The target is an NlpC/P60 domain-containing protein from Desulfobulbaceae, possibly just one domain of the full protein. The binder, a nanobody, meets it at a site made of helices and neighboring loops. All structures and binding outcomes described here are computed, not measured.

Target sequence: MIRTLLPLLLALLLSACGQKQVSYYPASTALADSGQVKQALQRHYQQWRGVPYRIGGSSQSGVDCSAFTQLTYSQLFGVNPGRSTDDQLARGRTVSRGALRPGDLVFFRTGKGKHVGIYFDDGWFVHASASKGVTASTLNRSYWDRNFIAARRY

Starting nanobody sequence: QVQLQESGGGLVQAGGSLRLSCAASGSTFGIILMGWYRQAPGKLRELVAAISSLGVISYADSVKGRFTISRDNAKNTVYLQMNSLKAEDTAVYYCNARQFRSGRTYDYWGQGTQVTVSS

Predicted starting complex, target first:
């Protein structure tokens, strides 16, 4: 059986003319695999827990809530939800509180405006807390329950 | 700027295997995702496999169980092991790297390498 490469070489040459094409790049599909997301979030949280809160901070020397979300999403999933809490709230699709899965973003009203965390499981989420730094908190405590406003799925 | 060098494409019989490599060079700090896309004639470019800097992996459904992506972070290199190749895997395979820097995301693309699966 002999097949020629000539037609494929011609197609390849035509494709080479468009090397710098604008490409559609879908976000990582890993966010749909809840088991992998939970494992990745848990490992990532162990590296970040206790990092102090800092307004405008975007590193392990100090981080704010939306920067923690942005860095986590970028490093684990290659997804950039935006820098600000408002950007992160404006993107993704709406998910009801009863339908939360690992990786969903959860949003709260606070005295400093809006706050964001990453849902883990069983009512727990991870976030950069103004008072505790990077920590885990539960939606089942009255403060977080009372102040919950939205969830977004990326 | 990031430069991507692919290698390992070629002609292979159906059922055979190939291993693609993609090395990133240049300003590689902040690369958070590397992966492979493919484009057959007349079709849109589609994701094949991607791996994040922290090891989270995605596959297209059409390649799960047949293809394996891996990385060598020290060399900024990703590999695609392609087993049980089928005619529908025939395409140009492009390496992609996604860089996160100063709150922004940048995509870089390789030149592409041809994979041809004959029956």
């Amino acid at each position: 059986m002999i097949r020629t490469l000539l037609p494929l070489l011609l197609a390849l040459l035509l494709s080479a003319c468009g090397q710098k094409q604008v490409s559609y790049y879908p976000a990582s599909t890993a966010l749909a695999d809840s088991g992998q997301v939970k494992q990745a979030l848990q490992r990532h949280y162990q590296q970040w827990r206790g990092v102090p809160y800092r307004i405008g901070g975007s590193s392990q020397s100090g981080v704010d809530c939306s920067a923690f979300t942005q860095l986590t999403y970028s490093q684990l999933f290659g997804v950039n939800p935006g820098r600000s809490t408002d950007d992160q709230l404006a993107r993704g699709r709406t998910v009801s509180r009863g339908a939360l899965r690992p990786g969903d973003l959860v949003f709260f009203r606070t005295g400093k405006g809006k706050h964001v965390g990453i849902y883990f499981d069983d009512g727990w989420f991870v976030h950069a807390s103004a008072s505790k730094g990077v920590t885990a908190s539960t939606l089942n405590r009255s403060y977080w329950d009372r102040n919950f406003i939205a969830a977004r799925r990326y | 700027q990031v430069q991507l060098q692919e290698s390992g494409g070629g002609l292979v019989q159906a059922g055979g295997s190939l291993r693609l490599s993609c090395a990133a060079s240049g300003s590689t700090f902040g690369i958070i995702l590397m992966g492979w896309y493919r484009q057959a004639p007349g079709k849109l470019r589609e994701l094949v496999a991607a791996i994040s800097s922290l090891g989270v992996i995605s596959y297209a459904d059409s390649v799960k169980g047949r293809f394996t992506i891996s990385r060598d972070n020290a060399k900024n290199t990703v590999y695609l092991q392609m087993n049980s190749l089928k005619a529908e895997d025939t395409a140009v395979y492009y390496c992609n790297a996604r860089q996160f820097r100063s709150g922004r995301t940048y995509d870089y693309w390789g030149q592409g390498t041809q994979v041809t699966v004959s029956s």

Residues are numbered sequentially along each chain, not by an antibody scheme. At the start, the binder's CDR2 loop lies against target Gln36 and the helical stretch from Gln75 to Phe77. CDR1 touches target Ser74 and Gly78, while CDR3 reaches target Gln70, Leu71 and the loop at Asn80. Each candidate makes substitutions in the best design so far and is compared with it.

The first candidate changes Ile32 to Leu in CDR1, where the isoleucine rests against target Ser74. In the Leu32 variant, the binder's predicted hold on the target is much weaker. No reliable pose emerges, and the starting design stays. Leucine is the same size as isoleucine but branches farther from the backbone, so shape probably matters here.

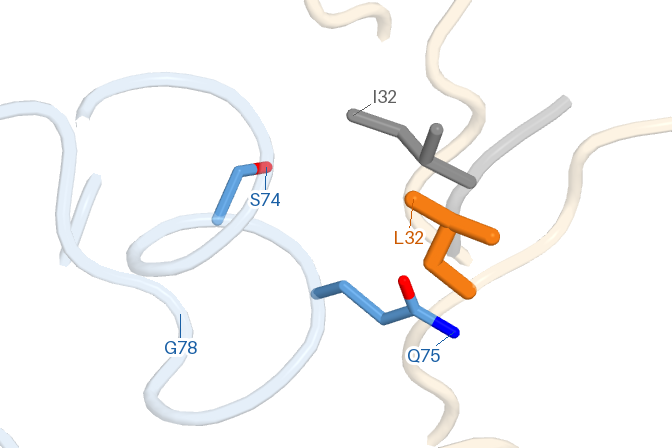
Ile32 to Leu beside target Ser74, Gln75 and Gly78, with the old side chain gray, the new one orange and the target's residues blue. Each close-up shows one of several predicted models, with close polar atoms joined by dashes; a bond that most other predictions lack is treated as absent in the text.

The next candidate combines Phe100 to Met and Thr105 to Gly in CDR3. Phe100 lies against target Gln70, Leu71 and Ser74, and Thr105 hydrogen-bonds to target Asn80. Note: the pair is expected to weaken the complex greatly. The binder cannot be placed with confidence, and the pair is dropped. Losing either the flat ring or the hydroxyl could be responsible.

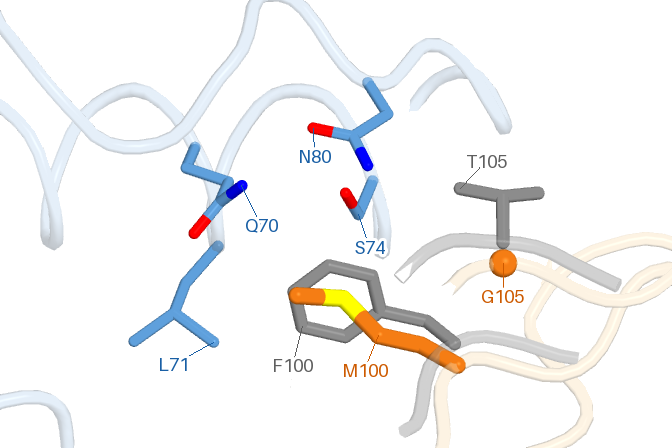
Phe100 to Met and Thr105 to Gly, laid onto the earlier pose, with target Gln70, Leu71, Ser74 and Asn80.

In CDR2, Leu54 to Gly removes a side chain that leans on target Gln75 and Leu76. The Gly54 variant is predicted to bind the target better. The pose shifts, and the backbones of Gly54 and target Gln75 form a hydrogen bond. Binder Ser53 also bonds to the Gln75 backbone, and binder Ser52 settles against target Leu76. Glycine's small size and flexibility probably let the loop approach the helix more closely. Gly54 is carried forward.

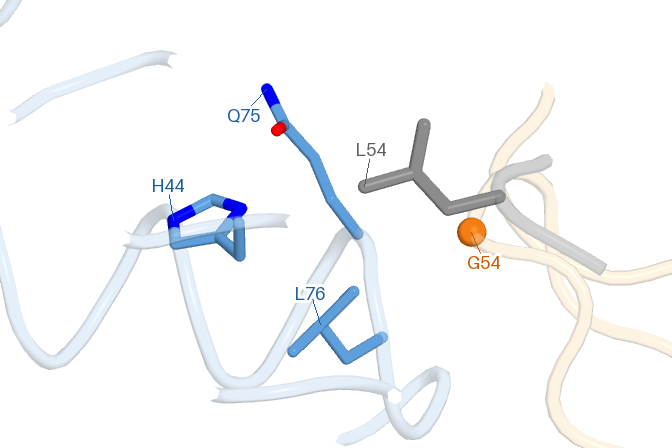
Leu54 to Gly near target His44, Gln75 and Leu76.

Ile32 to Leu is now paired with Gly103 to Ile. Ile32 touches target Ser74 and Gly78, and the Gly103 backbone hydrogen-bonds to target Asn80. In this variant, the binder's computed hold is far weaker. It has no dependable pose and is set aside. Leu32 was already unfavorable alone, so this says little about position 103.

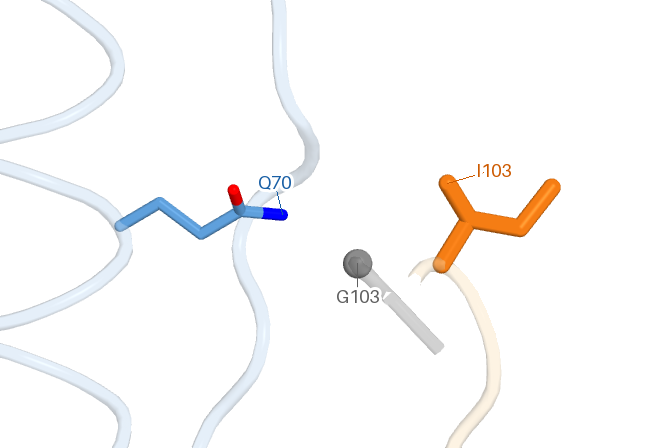
Gly103 to Ile, laid onto the earlier pose, with target Gln70.

Another candidate makes Ser52 to Arg and Asp107 to Leu. Ser52 sits against target Leu76 and hydrogen-bonds to the backbone of Gln75 and Leu76, while Asp107 only grazes target Gln21 and Val22. Note: these substitutions are expected to weaken the complex severely. The pose becomes uncertain, and neither is kept. Arginine may be too long for the serine's niche, though Leu107 could contribute.

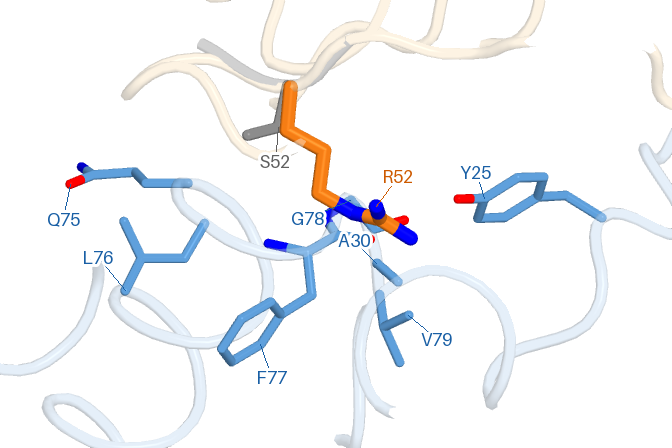
Ser52 to Arg, laid onto the earlier pose, with target Gln75, Leu76, Phe77 and Gly78.

Gly54 to Leu, Ile57 to Glu and Ser58 to Thr come together in CDR2. Gly54 and Ile57 bond through their backbones to target Gln75 and Gln36, respectively. Ser58 hydrogen-bonds to target Tyr25 and touches target Thr29. The variant is predicted to bind much worse. It yields no trustworthy pose and is discarded. Restoring leucine probably undoes the loop's close approach, but the starting design accommodated it, so the other changes may add to the loss.

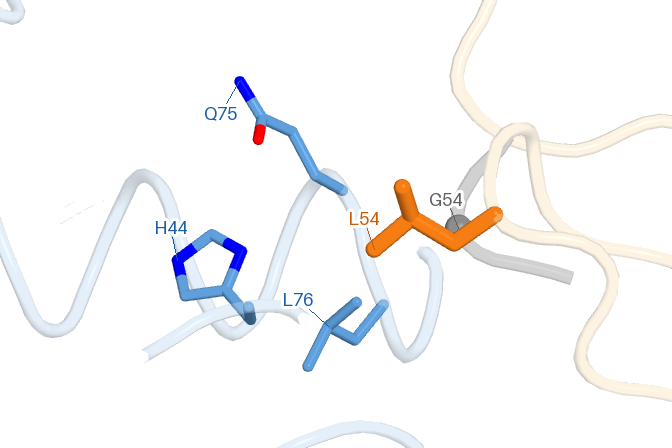
Gly54 to Leu, laid onto the earlier pose, with target His44, Gln75 and Leu76.

The next candidate makes Ser52 to Thr, Val56 to Leu and Ser58 to Tyr. The serines contact target Gln75 and Leu76, and Tyr25 and Thr29, as before. Val56 nestles among target Ala30, Gln36, Leu76 and Phe77. In this variant, the binder's modelled hold is weaker. Thr52 keeps the bond to the target's Leu76 backbone and touches Phe77, but loses the bond to Gln75. Leu56 no longer reaches target Leu76, and Tyr58 trades the serine's contacts for one with target Pro26. Elsewhere, binder Asp107 gains a hydrogen bond to target Ser23, while binder Leu33 leaves target Gly78. The added bulk seems to unseat CDR2, and the set is not kept.

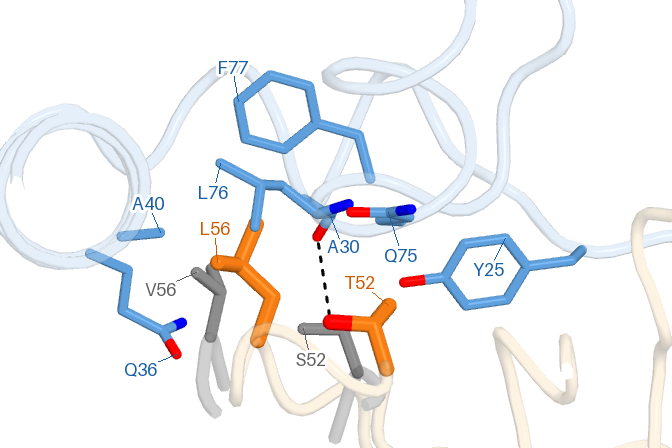
Val56 to Leu and Ser52 to Thr among target Ala30, Gln36, Gln75, Leu76 and Phe77.

Ser52 to Tyr, on its own, replaces the serine that bonds to the target backbone at Gln75 and Leu76. Note: Tyr52 is expected to weaken the complex sharply. No credible pose results, and serine stays. Tyrosine also has a hydroxyl, but carries it beyond a large ring, probably too far out to make the same bonds.

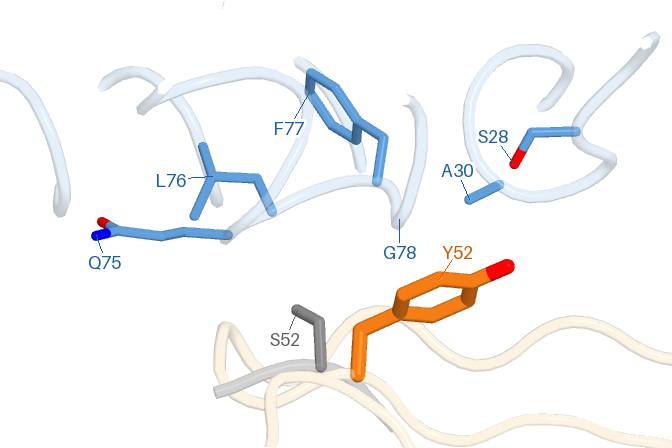
Ser52 to Tyr with target Gln75, Leu76, Phe77 and Gly78.

Ser53 to Tyr and Phe100 to Asn alter both CDR2 and CDR3. Ser53 bonds to the target's Gln75 backbone, and Phe100 covers target Gln70 and Ser74. The variant is predicted to bind far worse. Its placement is unreliable, and it is dropped. Crowding at position 53, lost nonpolar surface at position 100, or both could explain this.

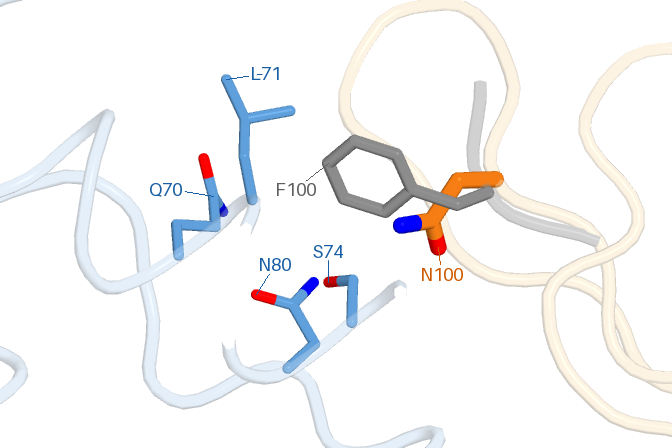
Phe100 to Asn, laid onto the earlier pose, with target Gln70, Leu71, Ser74 and Asn80.

Next come Ser52 to Asp and Gly55 to Asn. Ser52 contacts target Gln75 and Leu76, while Gly55 just brushes target Gln36. In this variant, the binder's predicted hold is much weaker. There is no clear pose, and both are left behind. Aspartate normally cannot donate a hydrogen bond to a backbone carbonyl as serine can, and Asn55 may also constrain the turn.

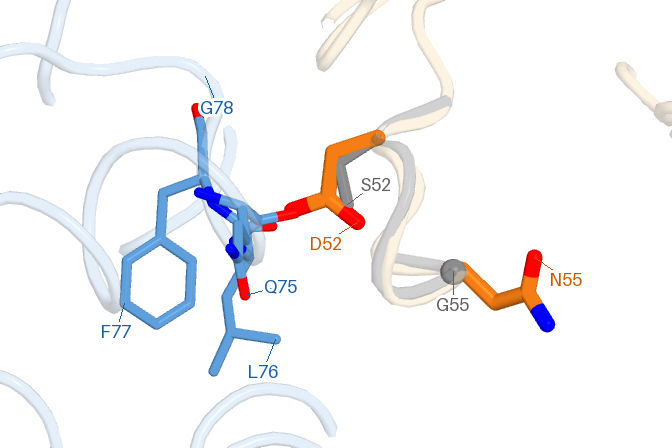
Ser52 to Asp and Gly55 to Asn, laid onto the earlier pose, with target Gln75, Leu76, Phe77 and Gly78.

Ile32 to Leu returns, this time with Gly103 to Ala. The isoleucine touches target Ser74 and Gly78, and the glycine backbone bonds to target Asn80. Note: the combination is expected to weaken the complex greatly. It gives no settled pose and is not kept. Leu32 is again the shared suspect, leaving alanine's own effect unknown.

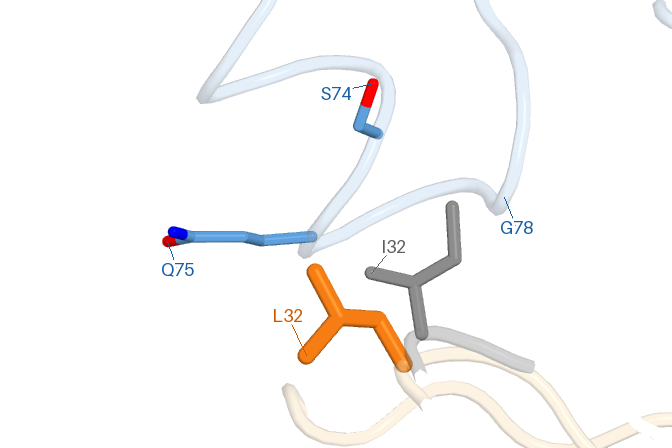
Ile32 to Leu, laid onto the earlier pose, with target Ser74, Gln75 and Gly78.

Val56 to His alone changes the residue tucked among target Ala30, Gln36, Leu76 and Phe77. The His56 variant is predicted to bind much worse. The binder finds no convincing position, so valine remains. A larger, polar ring probably fits poorly in this mostly nonpolar hollow.

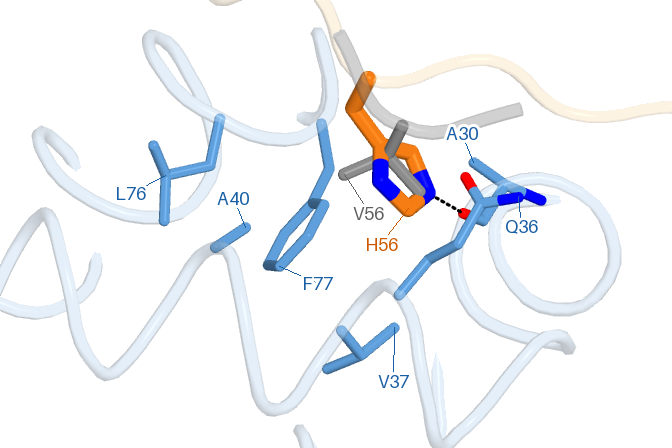
Val56 to His with target Ala30, Gln36, Leu76 and Phe77.

Another candidate combines Gly54 to Ala, Phe100 to Arg and Arg104 to Ser. Gly54 bonds to the target's Gln75 backbone, Phe100 lies on target Gln70 and Ser74, and Arg104 has only glancing contact with target Asn80. In this variant, the binder's computed hold is far weaker. With no dependable pose, it is set aside. A methyl group may obstruct CDR2, or a flexible, charged chain may replace the ring poorly, but the effects cannot be separated.

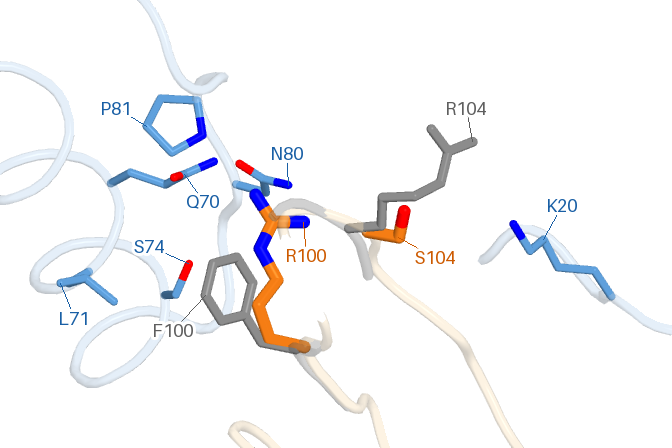
Phe100 to Arg and Arg104 to Ser, laid onto the earlier pose, with target Gln70, Leu71, Ser74 and Asn80.

Ala50 to Gly, Val56 to Arg and Asp107 to Pro follow. Ala50 touches target Tyr25, Val56 fills the hollow by target Leu76 and Phe77, and Asp107 skims target Gln21 and Val22. Note: together they are expected to weaken the complex severely. The pose is uncertain, and none is retained. Arginine seems ill suited to the hollow, though glycine and proline could also disturb the binder's backbone.

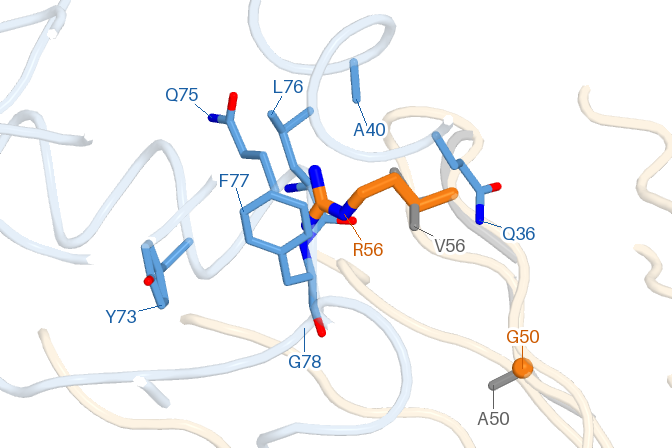
Val56 to Arg and Ala50 to Gly, laid onto the earlier pose, with target Gln36, Ala40, Leu76 and Phe77.

The next candidate makes Ile32 to Val and Ser102 to Asp. Ile32 rests on target Ser74 and Gly78, while Ser102 has no lasting contact with the target. The variant is predicted to bind better. Val32 touches target Ser74 and Gln75, and Asp102 makes no stable contact. Binder Arg98 now lies against target Gly78, and binder Thr105 regains its hydrogen bond to target Asn80. Unlike leucine, valine keeps isoleucine's branch next to the backbone, and its smaller size may ease the fit. An indirect effect of Asp102 is also possible, and both are carried forward.

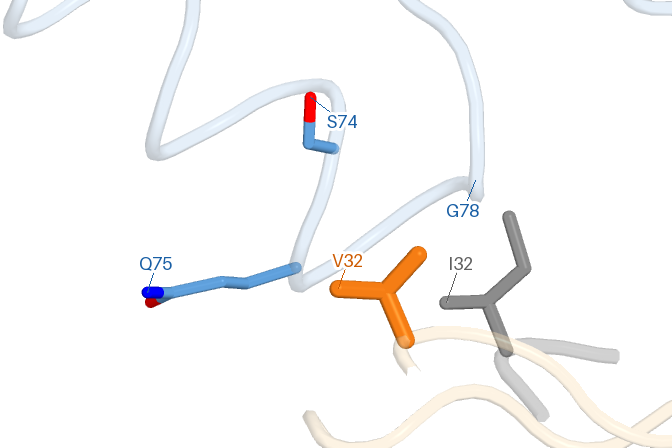
Ile32 to Val with target Ser74, Gln75 and Gly78.

Thr28 to Ile and Phe29 to Ser in CDR1 come with Ile57 to Leu in CDR2. Neither CDR1 residue touches the target consistently, and Ile57 bonds to target Gln36 through its backbone. In this variant, the binder's predicted hold is stronger. Leu57 keeps that bond, and Ile28 and Ser29 still form no persistent contacts, so the contacts do not explain the gain. All three join the best design so far.

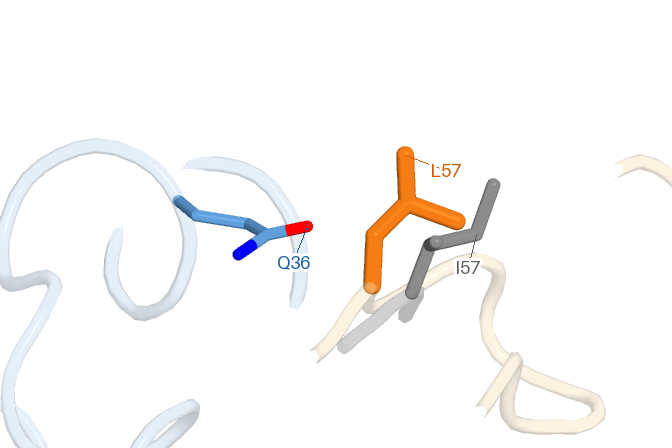
Ile57 to Leu with target Gln36.

Val56 to Tyr replaces the valine that now sits against target Gln36, Leu76 and Phe77. Note: Tyr56 is expected to weaken the complex greatly. The tyrosine hydrogen-bonds to the target's Ala30 backbone and touches Ala30, Gln36, Val37 and Phe77, but the pose shifts. Binder Ser52 loses its packing against target Leu76, and binder Gly54 loses its backbone bonds to target Arg43 and Gln75. The ring appears to make its own contacts by displacing the rest of the loop, and valine stays.

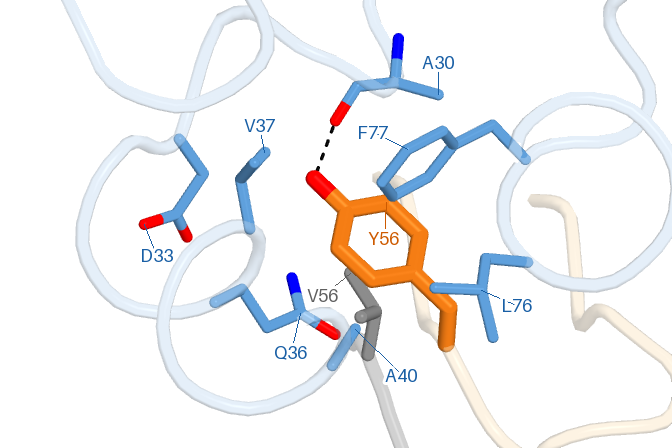
Val56 to Tyr with target Ala30, Gln36, Val37, Leu76 and Phe77.

Val56 to Glu is paired with Arg98 to His. Val56 touches target Gln36, Leu76 and Phe77, and Arg98 hydrogen-bonds to the target's Gly78 backbone. The variant is predicted to bind far worse. It has no reliable pose and is dropped. Burying a charge in the hollow is probably costly, and histidine may be too short to reach Gly78.

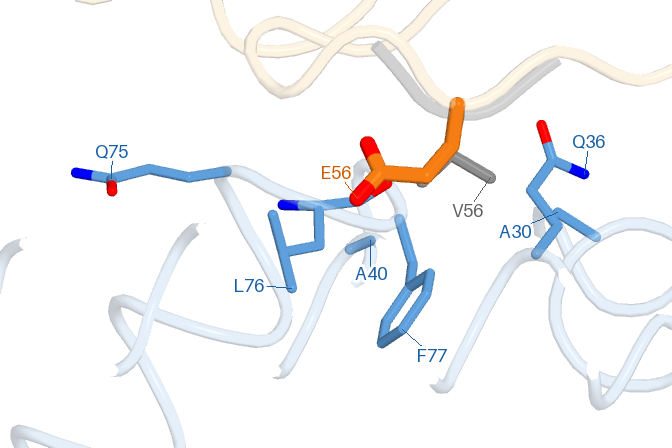
Val56 to Glu, laid onto the earlier pose, with target Gln36, Leu76 and Phe77.

The best design overall carries Thr28 to Ile, Phe29 to Ser, Ile32 to Val, Leu54 to Gly, Ile57 to Leu and Ser102 to Asp. It is predicted to bind far better than the start, and its interface is modelled with confidence.

Final nanobody sequence: QVQLQESGGGLVQAGGSLRLSCAASGSISGIVLMGWYRQAPGKLRELVAAISSGGVLSYADSVKGRFTISRDNAKNTVYLQMNSLKAEDTAVYYCNARQFRDGRTYDYWGQGTQVTVSS

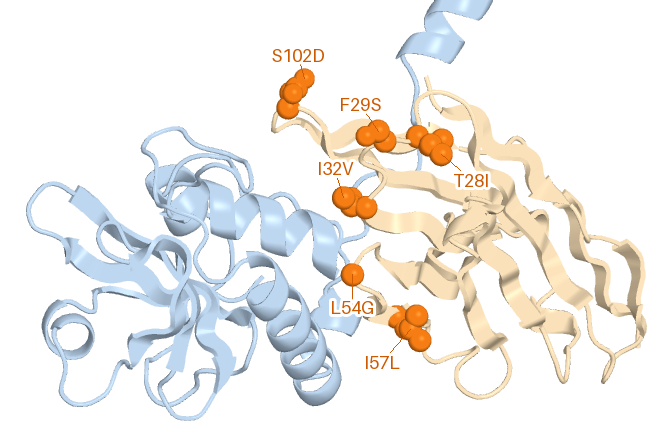
The whole final complex, with the target pale blue, the binder pale orange and side chains that differ from the start as orange spheres.

Against this target, the predictions favor a compact CDR2 that lies close to the helix at Gln75 and Leu76. Small serines at binder positions 52 and 53 bond to the target backbone, and glycine at 54 lets the binder's backbone reach target Gln75 and Arg43. Position 56 favors a small nonpolar valine against target Gln36, Leu76 and Phe77, while position 57 bonds to Gln36 through its backbone. In CDR1, position 32 favors a residue branched next to the backbone, valine or isoleucine, beside target Ser74.

In CDR3, the favored design keeps the Phe100 ring on target Gln70, Leu71, Ser74 and Asn80, Arg98 bonded to target Gly78, and Gly103 and Thr105 bonded to target Asn80. These were only changed alongside other residues, so their individual importance is less certain. The predictions argue most clearly against leucine at 32 and large rings at 52 or 56, and more tentatively against charges at 52 or 56 and any side chain at 54.